Q: The target is the response regulator with CheY-like receiver domain and winged-helix DNA-binding domain from Arthrobacter nitrophenolicus, possibly just one domain of it.

Target sequence: MSAEKTAVVIEDDQDIAGLIKGVLGLCGIEAHTTASGEVGVISARQQVPDIVVLDHGLPGLNGLDVLRRIRSFSNMPVLMLTGYPHLADEFMAAGANAVMTKPFRPRSLMEHAQDMLAPHEGGA

Starting minibinder: DLQIFVYYIRYILKSHAKSNPRLRRLLENLRIEVRNGELVIRGDGDDDIRLERISDNVLVLYFEDVGFVFKKYREDGRVIYDYVKYQ

Computed backbone of the complex, before any changes:
């Protein structure tokens, strides 16, 4: 059996979710998407993914709230998406591993995903 | 991958639709499909939308009198399109 990297994608826009899933698939990452922050927290706990891609602009439980809940049980890699670049420092302070502003380029998503999953033996 | 490009096209158009009511209405009826390795783009009947290859690496999606420019990159044997400008 081959080991496969997995992701939980928490995004309520179907086109953005589809884009993220497709791009992660090109990186060899099997993504499971949900439109709900609450379901996303449950999925992160149960599936223990290698990466979480988390949109801040969720209905109901927003991305910052989701991030805080994930940090209550895990240091798993979390990539935040935001339409508000000025919030990046706040997300990083709350424990996000990286922040990507919307609209984003597929290549930027690939780079972040590869960086977050790569062994960092010699890097910062 | 053309399906990834389909999602990306719709995403880029959505980001511009906030300031363009005609584009917002187009998105409600826009169909972009991958058929036999090609993109098929159709609006709602008479919408003036088309995808045109300008060069080997440059495609433009025309809507009315404006264009959305996408640039093709080949990376690790994969084809990726980036949005580079609106004109």

A: All structures and binding effects here are computed, and only experiments could confirm them.

Q: The first candidate is Y8F, in the binder's first helix. How does it fare?

A: It is level by the score, so the parent stays. Either ring rests against target Leu19 and Pro106, suggesting the hydroxyl adds little.

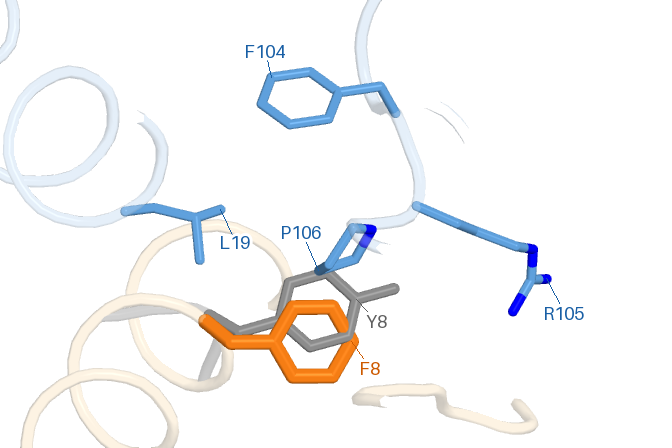
Y8F near target Leu19 and Pro106, with the old side chain gray, the new one orange and target residues blue. Only one of the repeated predictions is pictured each time, with dashes for its possible hydrogen bonds; a bond that most other predictions lack is treated as absent in the text.

Q: What about Y11F, a turn along that helix?

A: It comes out ahead in the prediction and becomes the parent. Binder Tyr11 touches target Ile16, Leu19, Pro103 and Phe104, and hydrogen-bonds to the Phe104 backbone. Phenylalanine gives up that bond, keeps the other contacts and adds target Lys102. This largely greasy patch may prefer a wholly nonpolar ring.

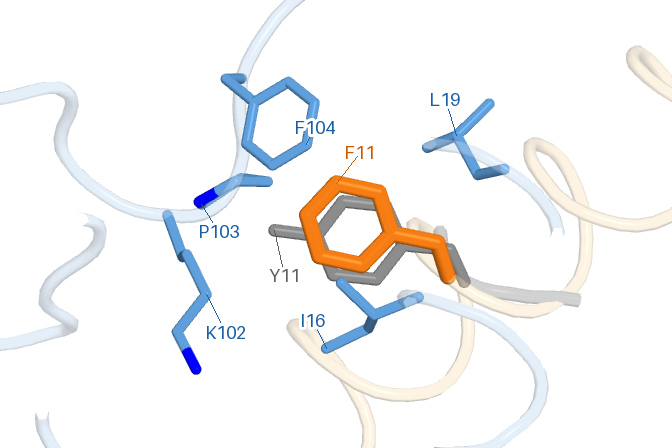
Y11F among target Ile16, Leu19, Lys102, Pro103 and Phe104.

Q: And N36D in a loop, with G67K and V84E in strands 5 and 6?

A: The trio is computed to be favorable and is carried forward. None of these positions steadily touches the target, before or after. Elsewhere, binder Glu75 and Asp82 gain salt bridges to target Arg107 and Arg105 while some other contacts fade, but no single swap can be credited.

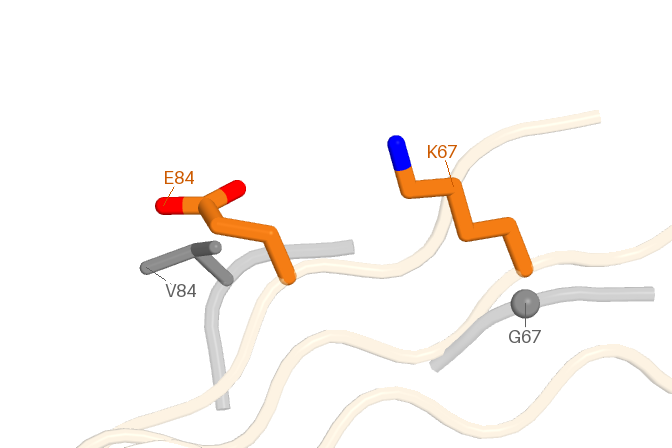
V84E and G67K, with the old binder overlaid on the new pose and no target residue close enough to draw.

Q: What does K14R do in the first helix?

A: It is inferior by the score and is dropped. Lysine and arginine both form salt bridges with target Asp13 and Asp15, so the contacts leave the difference unexplained.

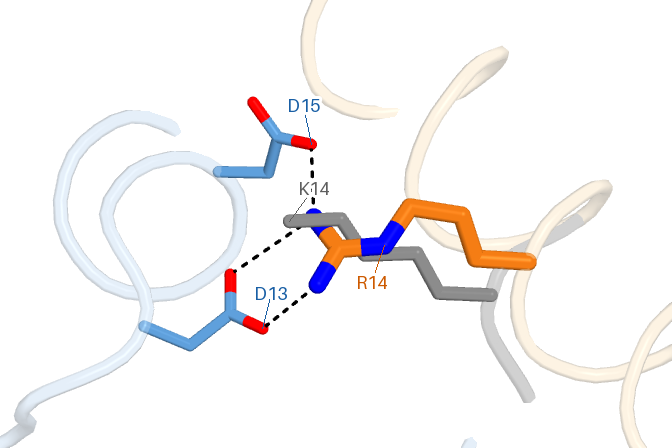
K14R beside target Asp13 and Asp15.

Q: And I4Y, near that helix's start?

A: It is far less likely to bind, by the model, and is discarded. Binder Ile4 nestles against target Gly22 and Leu26, whereas the tyrosine version cannot be placed reliably. The larger ring may not fit so close to the target's helix.

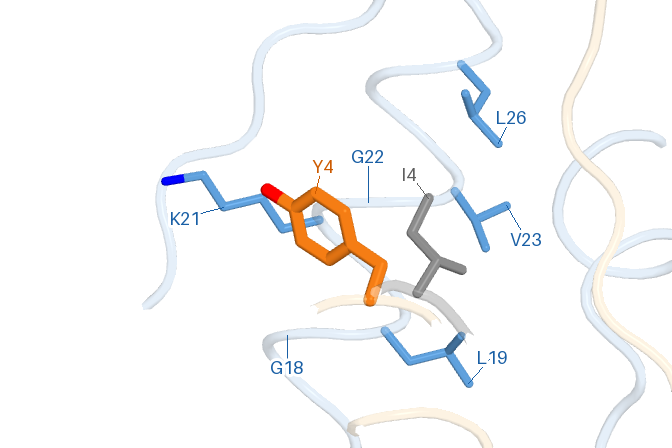
I4Y near target Gly22, Val23 and Leu26.

Q: How do I80L and Y81K fare in strand 6?

A: They come out far behind in the prediction, so the parent stands. Binder Ile80 only grazes target Arg107, while binder Tyr81 leans on target Pro106; afterward, the binder's placement is uncertain. Trading a ring for a positive charge near the target's arginines could hurt, but neither swap is isolated.

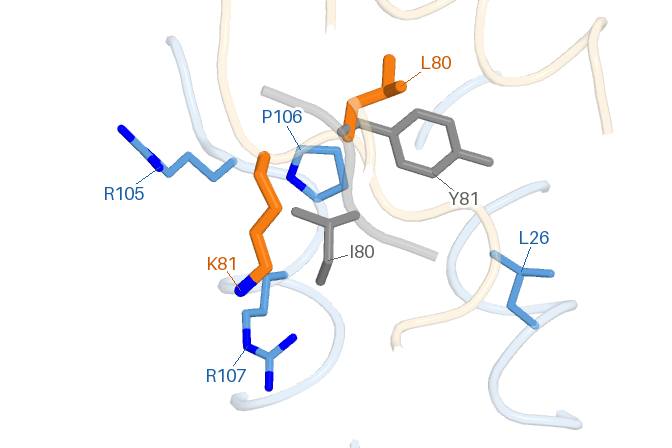
I80L and Y81K near target Leu26, Arg105, Pro106 and Arg107.

Q: What of R10K, I12L and S15A, all in the first helix?

A: The prediction is about unchanged, and none is kept. Binder Lys10 preserves arginine's salt bridge to target Asp15, and binder Leu12 and Ala15 touch target Pro103 as their predecessors do. Similar chemistry seems to do the same jobs.

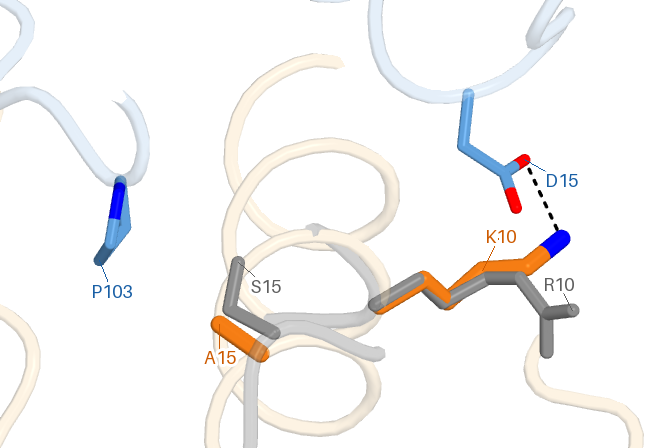
R10K and S15A beside target Asp15 and Pro103.

Q: What if Y8F is paired with V60Y in strand 4?

A: This candidate is superior by the score and becomes the parent. Binder Phe8 retains the contacts with target Leu19 and Pro106, and binder Arg78 now reaches target Met110. Neither residue at binder position 60 steadily meets the target. Y8F alone was neutral in an earlier parent, so V60Y may help indirectly, though it is never tried alone.

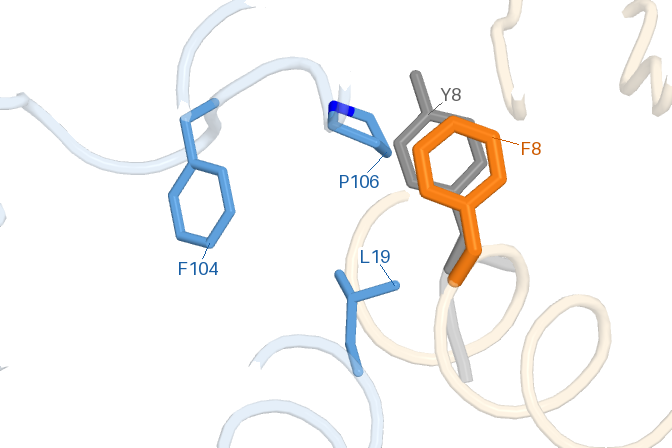
Y8F near target Leu19, Phe104 and Pro106.

Q: Next are R24A in the second helix, with R78L and V79P in strand 6.

A: They come out even, leaving the parent in place. Binder position 24 stays off the interface. Binder Leu78 has less contact with target Met110 than arginine does, while binder Pro79 sits more firmly on target Leu26 than valine does. Gains and losses may cancel.

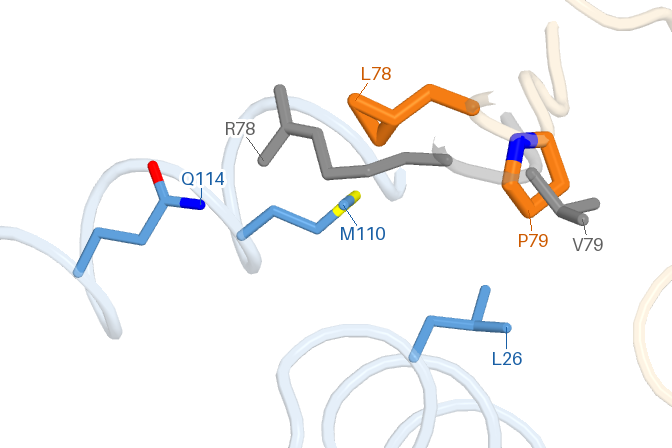
R78L and V79P near target Leu26, Met110 and Gln114.

Q: And Y73R, in strand 5?

A: It is computed to be unfavorable and is dropped. Binder Tyr73 hydrogen-bonds to target Arg107. Arginine replaces that bond with a nearby like charge, which probably repels.

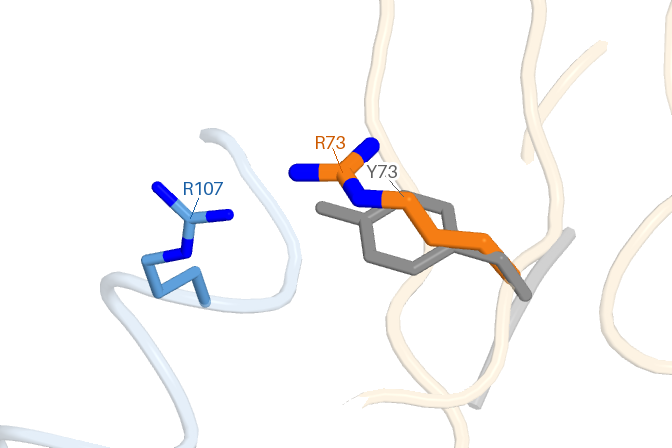
Y73R beside target Arg107.

Q: How about Y7F and F11Y in the first helix, plus V79I?

A: The set is far inferior by the score and is not adopted. Binder Phe7 keeps tyrosine's contacts with target Asp15, Gly18 and Leu19. Binder Tyr11 regains the backbone bond to target Phe104, and binder Ile79 settles against target Leu26. These contacts don't account for so large a drop, though undoing the favorable Y11F may contribute.

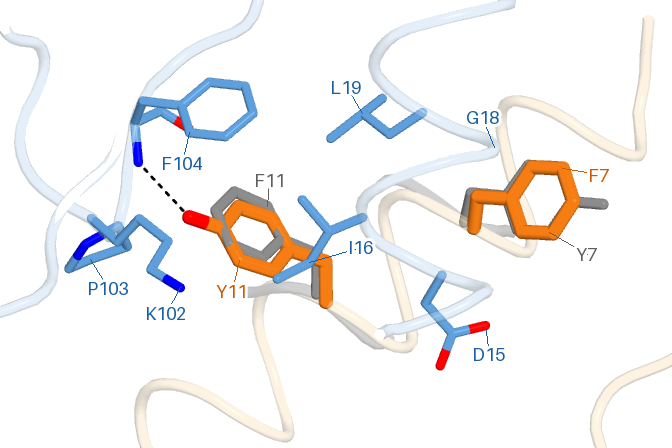
F11Y and Y7F near target Asp15, Ile16, Leu19 and Phe104.

Q: What does the loop swap D44E do?

A: It is computed to be neutral, and the parent stays. Both side chains are acidic, and neither has lasting contact with the target.

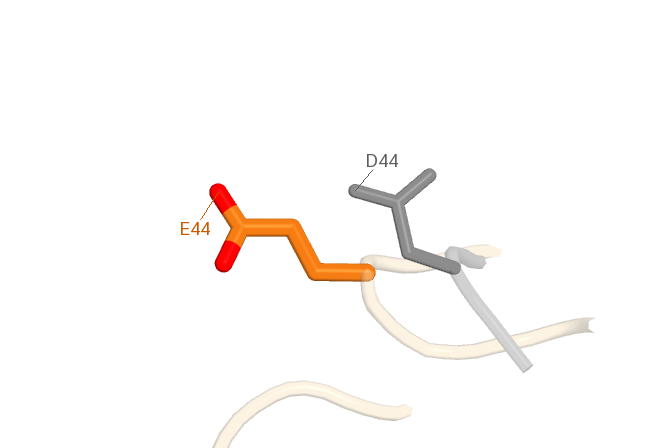
D44E, with no target residue close enough to draw.

Q: And H16Y, in the first helix?

A: It is more likely to bind, by the model, and becomes the parent. Neither binder His16 nor Tyr16 steadily touches the target, so contacts offer no explanation. An effect on the binder's own fold is possible.

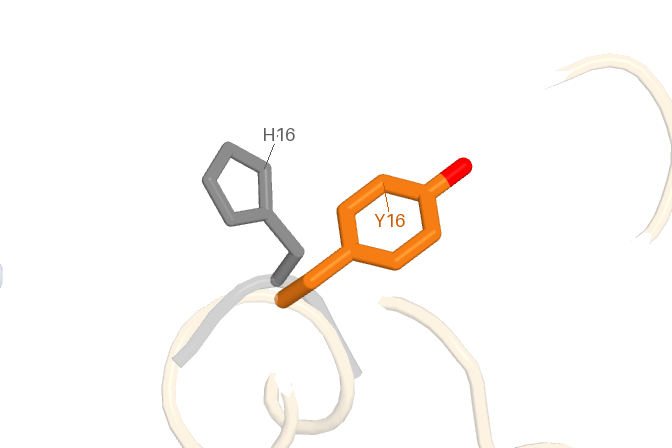
H16Y, with no target residue near enough to show.

Q: What about V79P by itself?

A: It comes out behind in the prediction and is dropped. In this parent, binder Val79 rests on target Leu26, whereas proline just brushes target Met110. Binder Tyr73 and Glu75 lose their links to target Arg107, and binder Arg78 its hydrogen bond to target Gln114. Proline lacks a backbone NH and may distort the strand, although the earlier combination tolerated it.

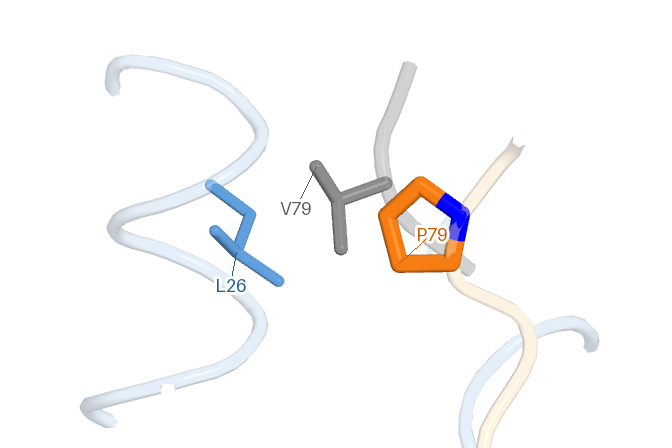
V79P beside target Leu26.

Q: And V79P with Q87N, at the binder's tail?

A: The pair is inferior by the score, so neither is kept. Binder position 87 stays clear of the target, while proline again costs the contacts with target Leu26 and Gln114. Given its result alone, proline is the likely cause.

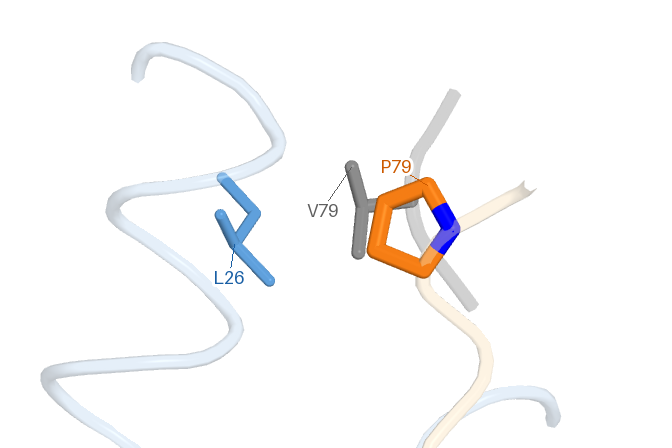
V79P near target Leu26 in the candidate that also carries Q87N.

Q: How do L51T in strand 3, R78L and K85V fare together?

A: They tie with the parent in the prediction, and it stays. Binder positions 51 and 85 make no steady target contact. Binder Leu78 only skims target Leu26, giving up arginine's contacts with target Met110 and Gln114. It also removes a positive charge near target Arg107, which may compensate.

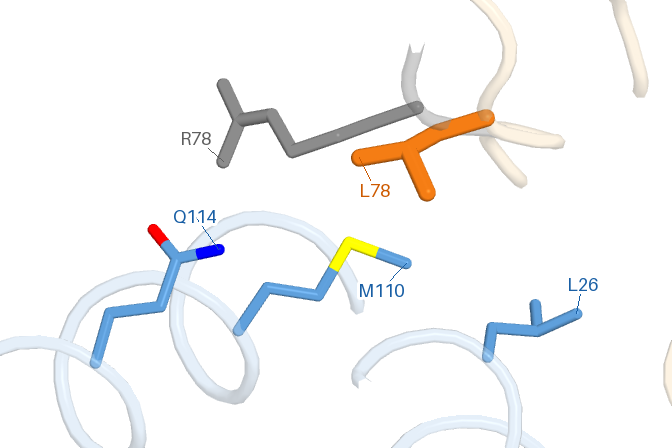
R78L near target Leu26, Met110 and Gln114.

Q: What happens with Y7N?

A: It is less likely to bind, by the model, and is discarded. Asparagine still meets target Gly18 and Leu19 but loses tyrosine's contact with target Asp15. A small polar group probably covers this helix face less well.

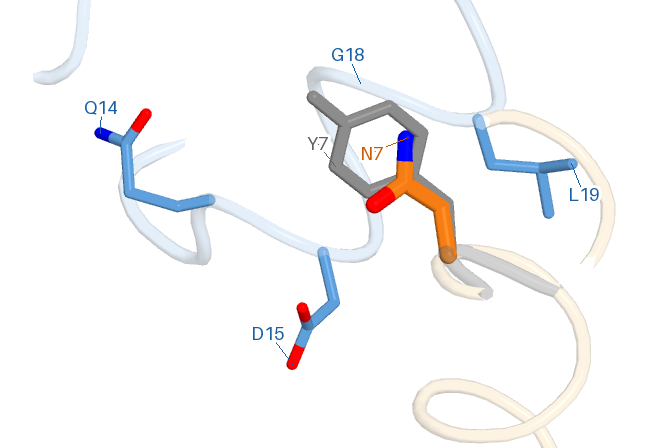
Y7N near target Asp15, Gly18 and Leu19.

Q: And F11Y alone?

A: It is computed to be unfavorable, so binder Phe11 stays. The backbone bond to target Phe104 returns, but contact with target Lys102 goes, as does binder Glu84's salt bridge to target Arg105. The bond perhaps fails to repay the cost of burying a hydroxyl.

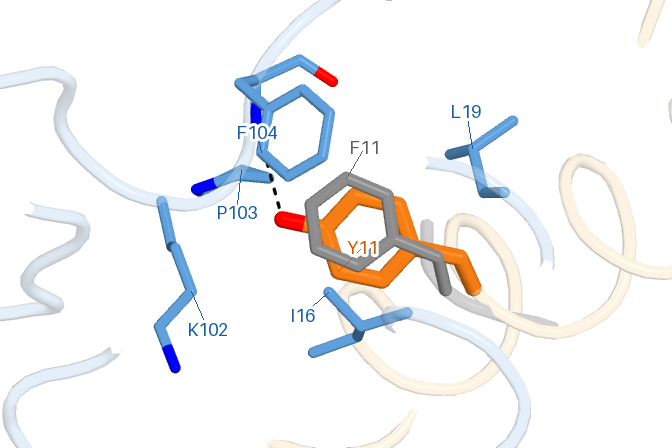
F11Y among target Ile16, Leu19, Lys102, Pro103 and Phe104.

Q: What about Y7Q with E84W?

A: They come out far behind in the prediction and are dropped. Binder Gln7 gains a hydrogen bond to the backbone of target Leu19 but loses contact with target Asp15. Binder Trp84 forfeits glutamate's salt bridge to target Arg105, and other strand 6 contacts loosen. Either swap could contribute.

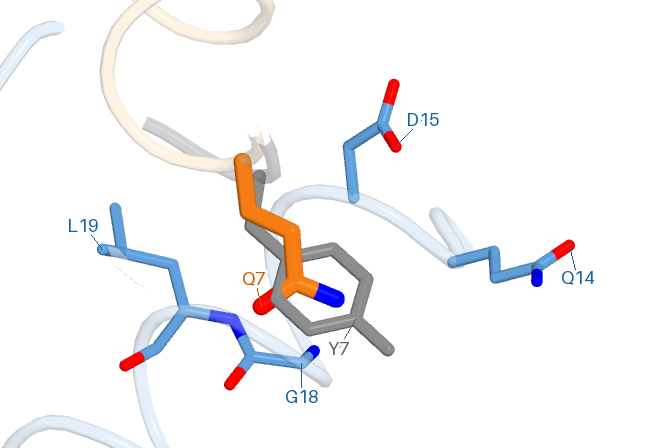
Y7Q near target Asp15, Gly18 and Leu19.

Q: Which design is best overall?

A: The H16Y candidate, which also carries Y8F, Y11F, N36D, V60Y, G67K and V84E. It is far superior to the start by the score, with a confidently modelled interface.

Final sequence: DLQIFVYFIRFILKSYAKSNPRLRRLLENLRIEVRDGELVIRGDGDDDIRLERISDNVLYLYFEDVKFVFKKYREDGRVIYDYEKYQ

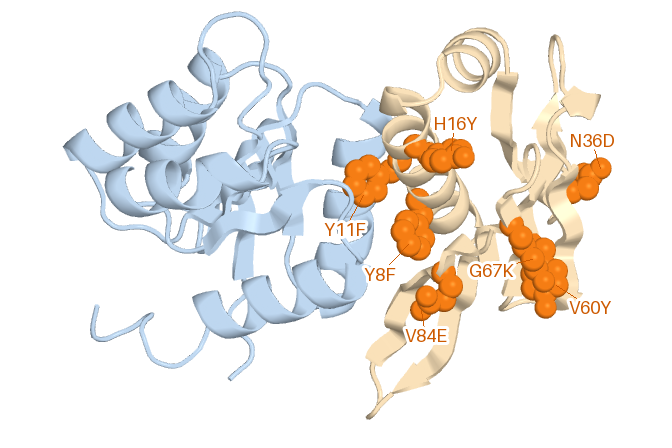
The final complex, with the target pale blue, the binder pale orange and changed side chains as orange spheres.

Q: What does this target want from a binder?

A: The predictions favor a helix laying nonpolar side chains across the target's surface: binder Ile4 against target Gly22 and Leu26, Tyr7 and Phe8 around target Leu19, and Phe11 between target Ile16 and Phe104. Positive charges at binder positions 10 and 14 complement target Asp13 and Asp15, with lysine preferred at 14.

On the binder's strands, they favor Val79, Ile80 and Tyr81 covering target Leu26, Met110 and Pro106. Binder Tyr73 and Glu75 supply polar partners for target Arg107, while binder Asp82 and Glu84 offer negative charge to target Arg105.

They disfavor binder tyrosine at 4 or 11, a polar amide replacing the ring at 7, arginine at 73 and, in the best design, proline at 79. An extra hydrogen bond does not by itself improve predicted binding.